Biochemist: An aspartate sits in a loop just beyond a glutamate-bearing helix of our target, 4a-hydroxytetrahydrobiopterin dehydratase from Pseudomonadota. The binder is an antibody Fv, numbered sequentially along each chain.

Target: MNLPEGWTRNDRPPYLFRRFQFGGYGETRAFLDRLAALSEEMDYYPDISFGTTYANVTVHARNGAAIGTQDLAFARRASELAGAGSEG

Starting design: VH: EVQLVESGGGLVQPGGSLRLSCAASGFTLSSYKMHWVRQAPGKGLEWVASIKSRSGYTSYADSVKGRFTISADTSKNTAYLQMNSLRAEDTAVYYCARANYYEGGYFADYWGQGTLVTVSS VL: DIQMTQSPSSLSASVGDRVTITCRASQSDYVNFAWYQQKPGKAPKLLIYSDTNLQSGVPSRFSGSRSGTDFTLTISSLQPEDFATYYCQQVDYLSPIAFTFGQGTKVEIK

This is the structural model for those sequences.
């Protein structure tokens, strides 16, 4: 399984989940902005809930059938945004 | 029946402009991602530009960035490619194609028959 | 930048032959492939998407497979209407707007 670190997988229904933690609201908002740009690029819009220092991201399988290459790629790229967002 | 009909090709001098149209029927443009793909005479396929018809989000190949503009008019069910500052290497048959959002919008399941653009002095 | 290769560039075959065409991915993870058929003077036609899925209306003699970085289109028994040029398309989901076409494989009558 090619599951990115920090993510959990559910198969029924099929989704990937990760809670991201940040040092403050500025970092949280920066992550959310970059995640929005990624969604436009990949044509996928995860479910998001967030607070001052966290974001919960749920990636549902794109075709509604099973978690595929595109879903895993989105999760991987979202994780990269969290690292990049802290450092600017 | 899904159909895509390209138009607007022709002969143009280097530095000139053309506007291509892709009239869609049998589906609602706003439900799909649209692509322009070109093929120079005797050569392979080259992706040019894409638009998410619903949001208007666009992307371009490096070879055309800054010179070409893709757009869509969902009220006319038509996509467009504005080509400016044309060069000889832009000579090609230009195809429009649609892709289903369910596959991320990358796999073109229907193509038009193409319109020829010739850039020559 | 995504580097992938399609081989062979051309081949000659007889009706009834098993034909294979290969595209090698730039990396083994986070990519999918599609295959298109194009006849002279016509638009490309989608045959296979997401590595192995047969597009609706495409005959079952066409199949796609994956082994490591090699993605293969197979025609199990070549028919007269299958003489055409075939293009693979790589989509690399880790790179922005990263879809590219192979250079094509011309399948000719022997």
């Amino acid at each position: 399984m090619n599951l990115p670190e920090g993510w959990t997988r559910n198969d029924r229904p099929p989704y990937l989940f990760r809670r991201f933690q940040f040092g403050g609201y500025g970092e949280t908002r920066a992550f959310l902005d970059r995640l929005a740009a990624l969604s436009e690029e990949m044509d996928y819009y995860p479910d998001i809930s967030f607070g001052t220092t966290y974001a919960n991201v749920t990636v549902h399988a794109r075709n509604g059938a099973a978690i595929g290459t595109q879903d895993l790629a989105f999760a991987r790229r979202a994780s990269e945004l969290a690292g990049a967002g802290s450092e600017g | 029946e899904v159909q895509l009909v390209e138009s607007g090709g022709g002969l143009v001098q280097p530095g000139g402009s053309l506007r291509l149209s892709c009239a869609a029927s049998g589906f609602t443009l706003s439900s799909y991602k649209m692509h322009w793909v070109r093929q120079a005479p005797g050569k392979g396929l080259e992706w040019v530009a894409s638009i998410k018809s619903r949001s208007g989000y666009t992307s371009y190949a490096d070879s055309v960035k800054g010179r070409f503009t893709i757009s869509a008019d969902t009220s006319k069910n038509t996509a467009y490619l504005q080509m400016n500052s044309l060069r000889a290497e832009d000579t090609a048959v230009y195809y429009c194609a649609r892709a289903n959002y369910y596959e991320g919008g990358y796999f073109a399941d229907y193509w038009g028959q193409g319109t020829l653009v010739t850039v020559s002095s | 930048d995504i580097q992938m290769t399609q081989s062979p560039s051309s081949l000659s075959a007889s009706v009834g032959d098993r034909v294979t065409i290969t595209c090698r991915a730039s990396q083994s993870d986070y990519v999918n492939f599609a295959w298109y058929q194009q006849k002279p003077g016509k638009a490309p036609k989608l045959l296979i998407y997401s590595d192995t899925n047969l597009q609706s209306g495409v005959p079952s003699r066409f199949s796609g497979s994956r082994s490591g970085t090699d993605f293969t289109l197979t025609i199990s028994s070549l028919q007269p209407e299958d003489f055409a040029t075939y293009y693979c398309q790589q989509v690399d989901y880790l790179s922005p707007i990263a879809f590219t076409f192979g250079q094509g494989t011309k399948v000719e009558i022997k």

How does the antibody meet that aspartate?

Structural biologist: Heavy K52 in CDR-H2 forms salt bridges with it, target D43, and with target E40, and hydrogen bonds to target Y45. Heavy Y101 also rests against D43, and heavy Y57 against target E41. Light Y30, N32, Y93 and L94 cover a helical stretch from target T69 to R77. All the structures and outcomes here are computed, with no affinity measurements behind them.

Biochemist: What happens with light N32L in CDR-L1 and light Y93D in CDR-L3?

Structural biologist: The pair is predicted to weaken binding greatly. Light N32 lay against target T69, while light Y93 covered target T69, Q70 and A73 and hydrogen bonded to Q70. The variant cannot be placed reliably on the target. Replacing a ring with a short acid is a plausible cause, though the changes are not separated.

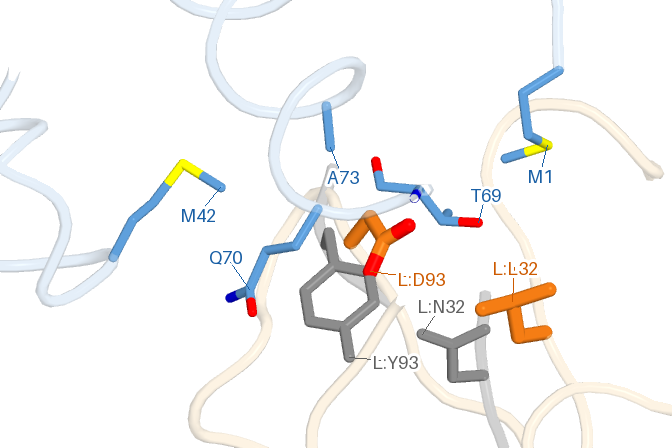
Light Y93D and N32L near target M42, T69, Q70 and A73, with old side chains gray, new ones orange and target residues blue. The close-ups each come from a single predicted structure, whose polar contacts are dashed; the text counts only contacts that most of the models share.

Biochemist: And heavy Y101R with heavy E103D, both in CDR-H3?

Structural biologist: The modelled interface improves, and this becomes the working design. Heavy R101 gives up the tyrosine's contact with target D43, and heavy D103 keeps the backbone hydrogen bond to target Q70. Light N32 eases off target T69, but light I97 gains packing against target M42 and a backbone hydrogen bond to target E41. The benefit may therefore be indirect, and neither change can claim it alone.

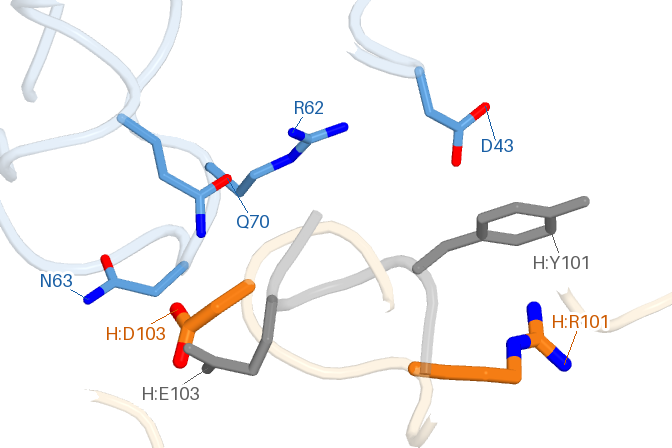
Heavy Y101R and E103D with target D43, R62, N63 and Q70.

Biochemist: What does light Y30L do in CDR-L1?

Structural biologist: It gives a poorer predicted binder. The tyrosine spans target M1, L72, A73 and R76. Leucine keeps A73 and R76 and picks up T69, but loses M1 and L72, suggesting that it lacks the reach for those hydrophobic side chains.

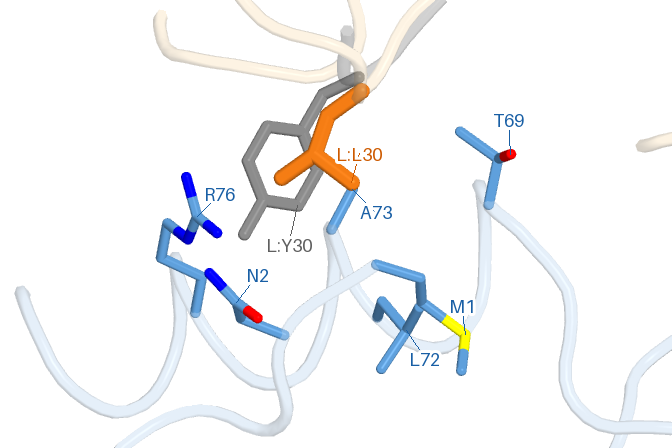
Light Y30L with target M1, T69, L72, A73 and R76.

Biochemist: How about lysines, heavy Y57K in CDR-H2 and light Y93K?

Structural biologist: They are predicted to destabilize the complex severely. Heavy Y57 lay along target E40 and E41, and light Y93 across target M42, T69, Q70 and A73. No dependable arrangement emerges with the lysines. Flexible, charged chains presumably substitute poorly for one or both rings.

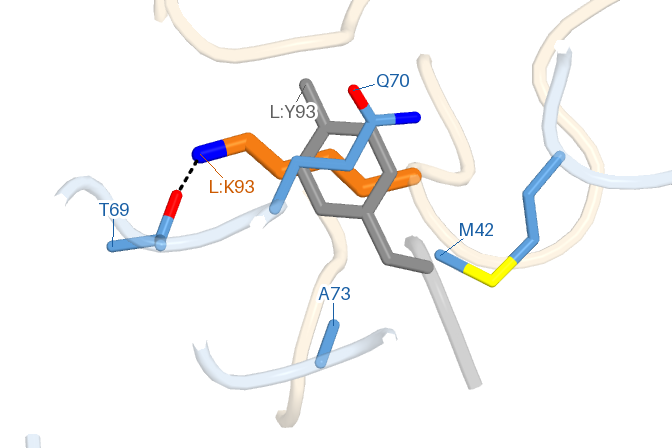
Light Y93K with target M42, T69, Q70 and A73.

Biochemist: What comes of light N32Q with light S95D in CDR-L3?

Structural biologist: The modelled interface deteriorates sharply. Light Q32 settles against target T69, which the asparagine only grazed, but light D95 loses the serine's hydrogen bond to target R77. Light I97 also lets go of target E41 and M42. An acid placed near an arginine does not necessarily form a salt bridge.

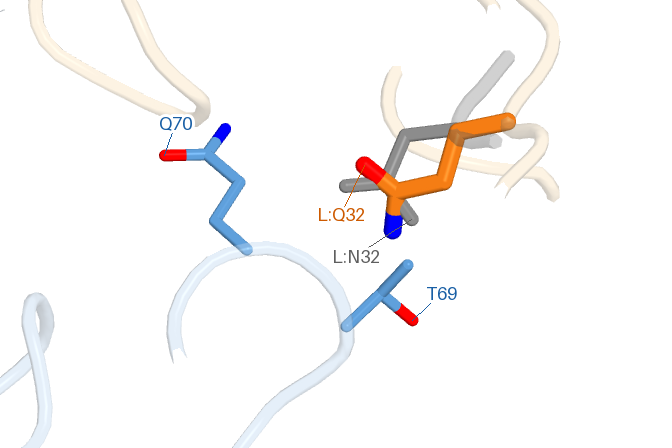
Light N32Q beside target T69 and Q70.

Biochemist: And heavy S55N in CDR-H2 with heavy D103S?

Structural biologist: Predicted binding is about the same, so the working design stays. Heavy N55 turns a faint contact with target E40 into a hydrogen bond, while heavy K52 loses its bond to the E40 backbone, perhaps an even trade. Heavy S103 still bonds to target Q70 through its main chain, which needs no acidic side chain.

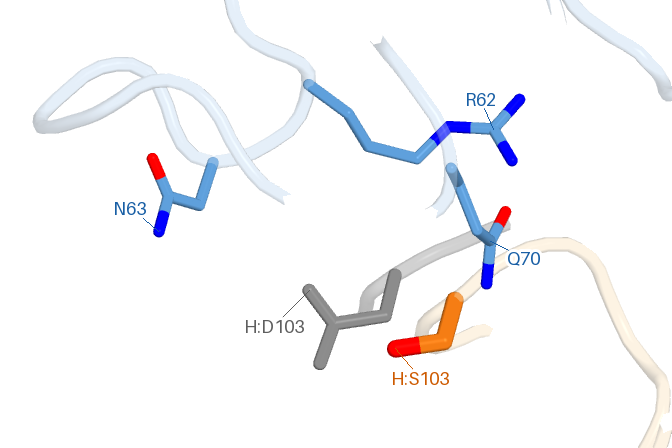
Heavy D103S with target R62, N63 and Q70.

Biochemist: How does heavy Y57R fare with light S95Y?

Structural biologist: This variant is predicted to weaken binding. Despite its complementary charge, heavy R57 only skims target E40 and E41, where the ring had packed. Light Y95 loses the hydrogen bond to target R77, and light Y93 the one to target Q70. Either change could be responsible.

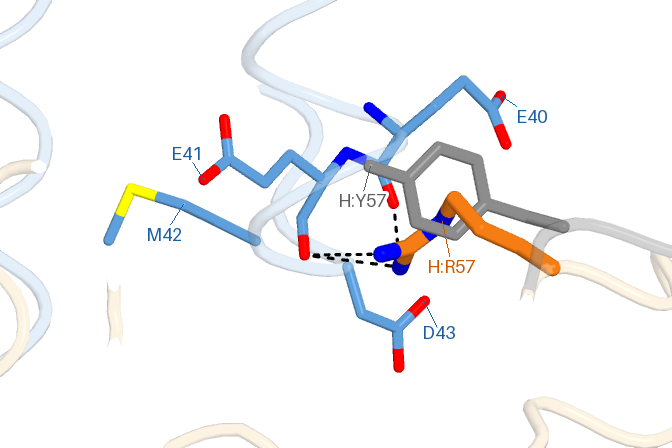
Heavy Y57R with target E40, E41, M42 and D43.

Biochemist: What about heavy Y57V alone?

Structural biologist: It is a poorer predicted binder. Valine makes no lasting contact with the target, and the hydrogen bonds from light Y93 to target Q70 and light I97 to target E41 disappear. Glutamates have nonpolar stems that a ring can lie against, and valine is probably too short to reach them.

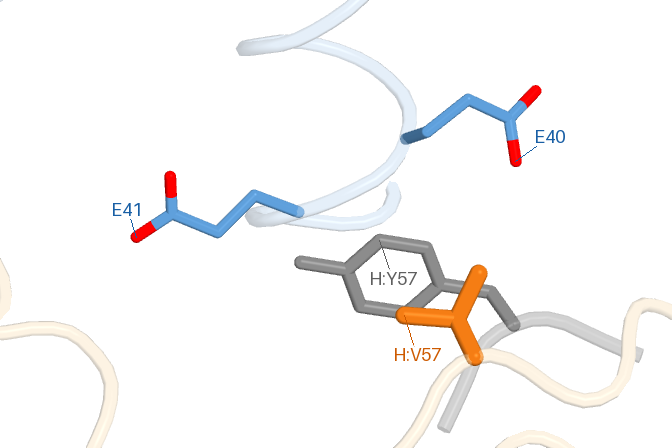
Heavy Y57V beside target E40 and E41.

Biochemist: What does heavy G104S do in CDR-H3?

Structural biologist: It leaves predicted binding essentially unchanged and is not kept. Glycine only brushes target D43, R62 and Q70, whereas serine hydrogen bonds to R62, Q70 and the backbone of target M42. Those bonds may merely repay the cost of stripping water from polar groups.

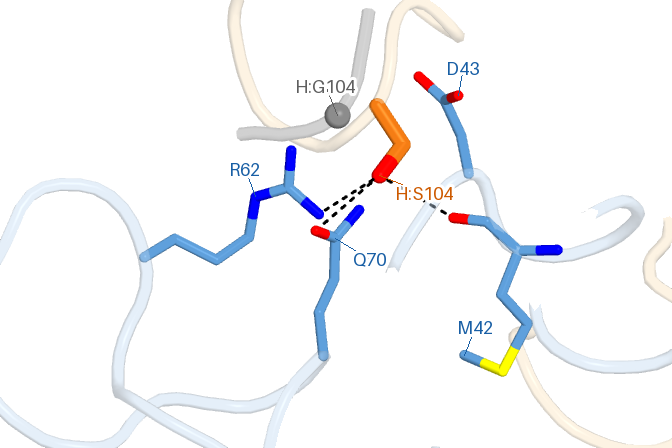
Heavy G104S with target M42, D43, R62 and Q70.

Biochemist: And light Y93N by itself?

Structural biologist: That is predicted to weaken binding greatly. Asparagine touches only target Q70, giving up the packing on target M42, T69 and A73 and the hydrogen bonds to Q70 and R77. Heavy R101 and Y106 gain bonds to target D43 without making up the loss. With this change isolated, the tyrosine's broad surface looks central to the interface.

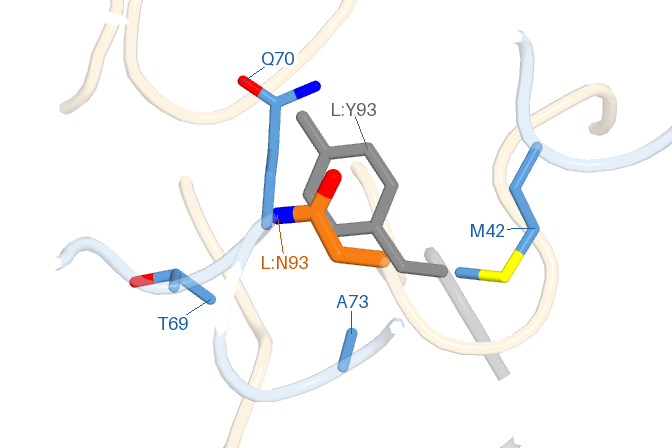
Light Y93N with target M42, T69, Q70 and A73.

Biochemist: What follows from light V31S in CDR-L1?

Structural biologist: The modelled interface deteriorates. Both side chains hardly reach target T69, yet heavy D103 and light Y93 lose their hydrogen bonds to target Q70, and light I97 leaves target M42. The valine may help hold the neighbouring loops in position.

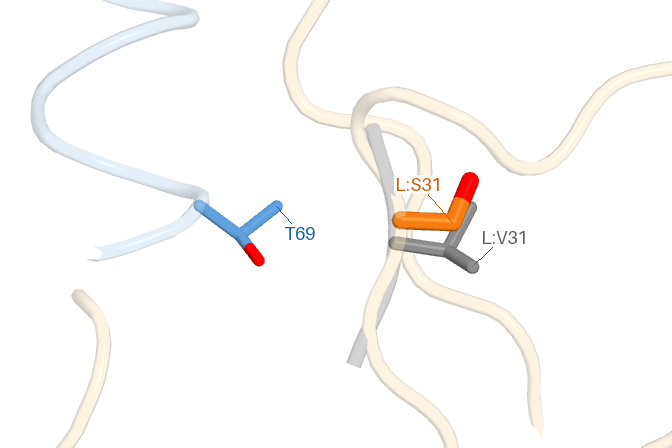
Light V31S beside target T69.

Biochemist: How about heavy N100D in CDR-H3 with light A98T in CDR-L3?

Structural biologist: Together they are predicted to stabilize the complex, and both enter the working design. Neither position has a persistent target contact before or after. However, heavy R101 gains a salt bridge to target D43 and a backbone hydrogen bond to target R62, and light N32 returns to target T69. One or both changes may adjust how the loops sit.

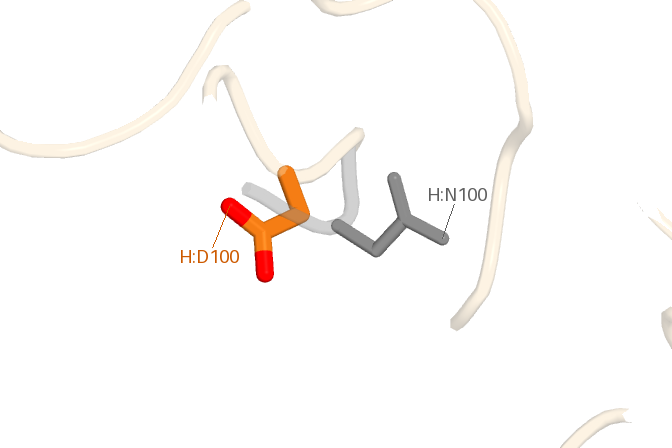
Heavy N100D, with no target residue close enough to be drawn.

Biochemist: And light F99Y, also in CDR-L3?

Structural biologist: It is predicted to strengthen binding and is carried forward. Neither ring engages the target, but new hydrogen bonds join heavy S55 to target E40, the heavy Y102 backbone to target N63, and heavy Y106 to the target M42 backbone. The added hydroxyl presumably acts within the antibody, perhaps where the chains meet.

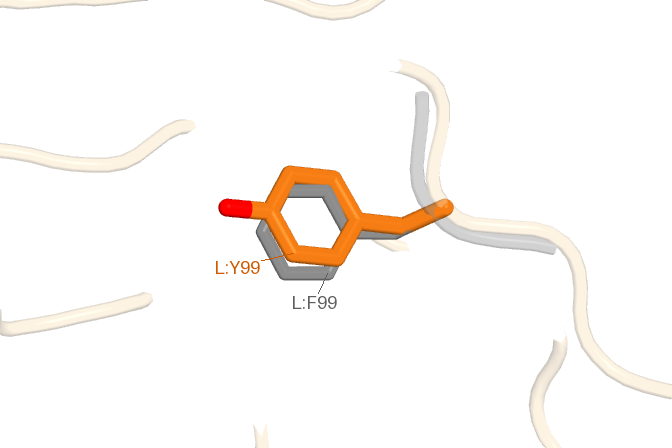
Light F99Y, with no target residue near enough to appear.

Biochemist: What do heavy Y102R in CDR-H3 and light Y30W do?

Structural biologist: They make a much poorer predicted binder. Heavy R102 loses the packing and backbone bond at target N63, while light W30 keeps target L72, A73 and R76 but misses M1. Heavy R101 ends up near the like-charged target R62, and heavy K52 loses its salt bridge to target E40. The blame cannot be divided between the changes.

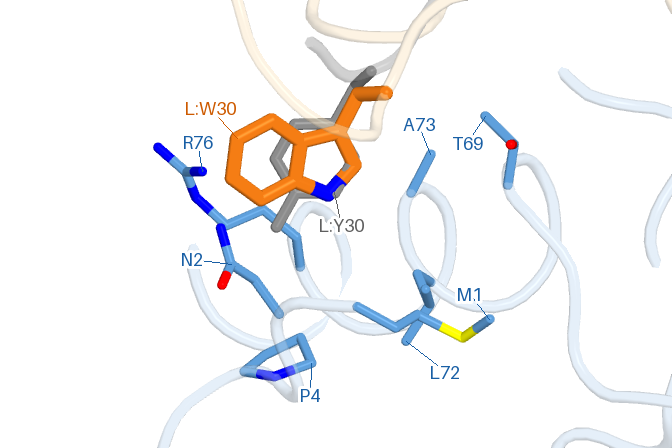
Light Y30W with target M1, L72, A73 and R76.

Biochemist: What about light S95I?

Structural biologist: It is predicted to destabilize the complex markedly. Serine now only grazes target R77, and isoleucine makes a backbone hydrogen bond there, while heavy Y102 loses its bond to target N63. These contacts do not explain so large an effect, though a branched side chain might strain the loop.

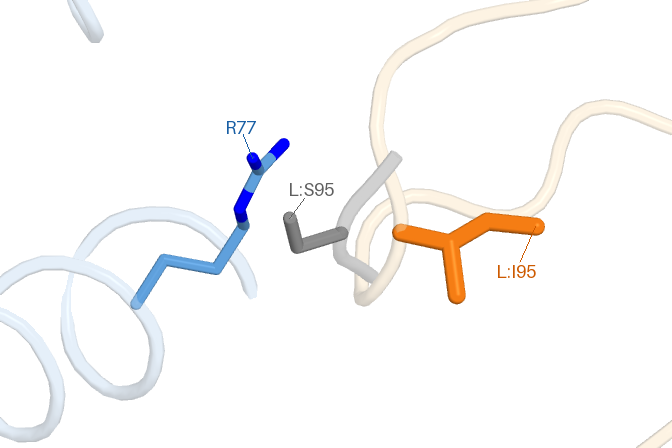
Light S95I beside target R77.

Biochemist: And heavy Y57K paired with heavy D103Y?

Structural biologist: The modelled interface deteriorates badly. Heavy K57 keeps contact with target E40 but loses E41, and heavy Y103 retains the backbone bond to target Q70. The salt bridge from heavy R101 to target D43 goes, as does the bond from heavy K52 to target Y45. Both the missing ring and the added bulk could contribute.

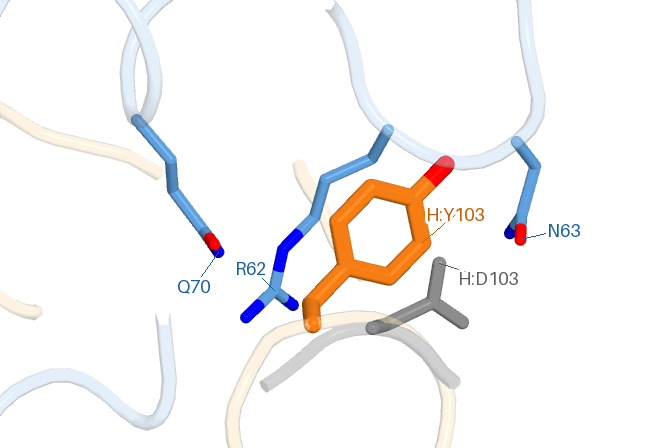
Heavy D103Y with target R62, N63 and Q70.

Biochemist: How does heavy Y57F do with light L94M in CDR-L3?

Structural biologist: Predicted binding holds about level, and neither change is adopted. Phenylalanine lies on target E40 and E41 as tyrosine does, suggesting that the ring matters more than its hydroxyl. Light M94 sits more closely against target R76 and R77 than leucine did, while light I97 loses its backbone bond to target E41.

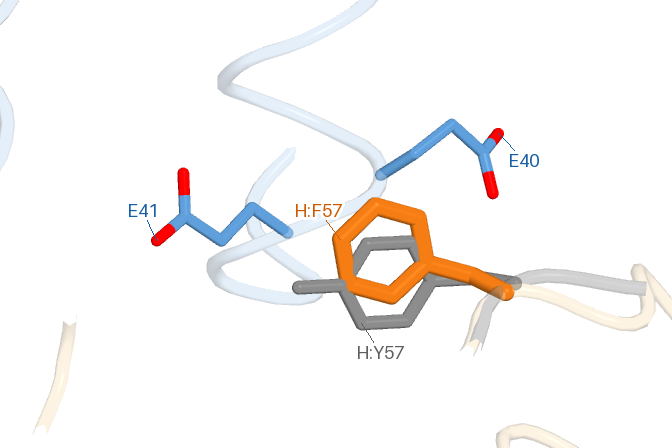
Heavy Y57F beside target E40 and E41.

Biochemist: What happens with heavy Y57Q and heavy R101E?

Structural biologist: They are predicted to weaken binding substantially. Heavy Q57 touches target E41 and bonds to its backbone but leaves E40. Heavy E101 puts a negative charge beside target D43 where there was a salt bridge, and heavy Y102 loses hold of target N63. Repulsion and the lost ring are both plausible causes.

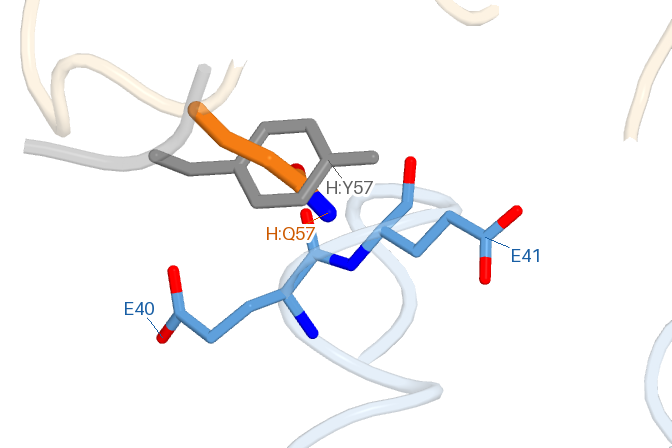
Heavy Y57Q beside target E40 and E41.

Biochemist: Which design comes out best overall?

Structural biologist: The working design carrying heavy N100D, Y101R and E103D with light A98T and F99Y. It is a far better predicted binder than the start, and its interface is modelled with confidence.

Final design: VH: EVQLVESGGGLVQPGGSLRLSCAASGFTLSSYKMHWVRQAPGKGLEWVASIKSRSGYTSYADSVKGRFTISADTSKNTAYLQMNSLRAEDTAVYYCARADRYDGGYFADYWGQGTLVTVSS VL: DIQMTQSPSSLSASVGDRVTITCRASQSDYVNFAWYQQKPGKAPKLLIYSDTNLQSGVPSRFSGSRSGTDFTLTISSLQPEDFATYYCQQVDYLSPITYTFGQGTKVEIK

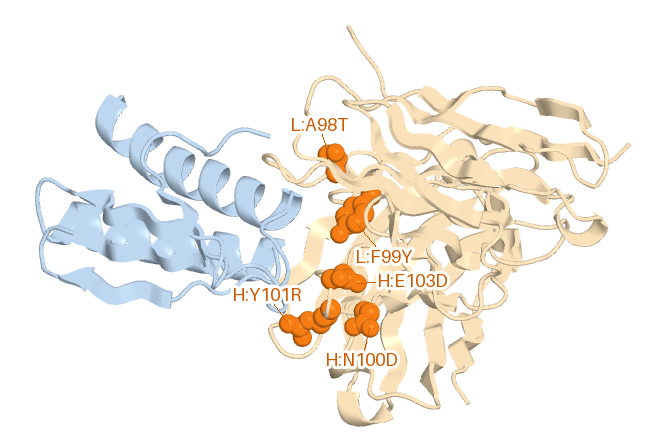
The whole final complex, with the target pale blue, the binder pale orange and side chains that differ from the start as orange spheres.

Biochemist: So what does this target want from a binder?

Structural biologist: At the acidic patch, the predictions favor positive side chains that actually reach their partners: heavy K52 for target E40 and D43, and heavy R101 for D43. Beside them, heavy position 57 does best with an aromatic ring, tyrosine or phenylalanine, across target E40 and E41. Along the helix from target T69 to R77, they favor tyrosines at light 93 and light 30, which also reach target M42 and M1, respectively.

Backbone hydrogen bonds from heavy Y102, heavy D103 and light I97 fasten the loops to target N63, Q70 and E41. Residues with little or no target contact seem to support that arrangement, so the predictions favor light V31, a small serine at light 95, light Y99, and heavy D100 paired with light T98.

They disfavor trading the contacting rings for aliphatic, amide or charged side chains, and enlarging light 95. An acid at heavy 101 and a bulky ring at heavy 103 also look risky, though each appears only alongside another change. Extra hydrogen bonds alone, as at heavy 104, need not improve predicted binding.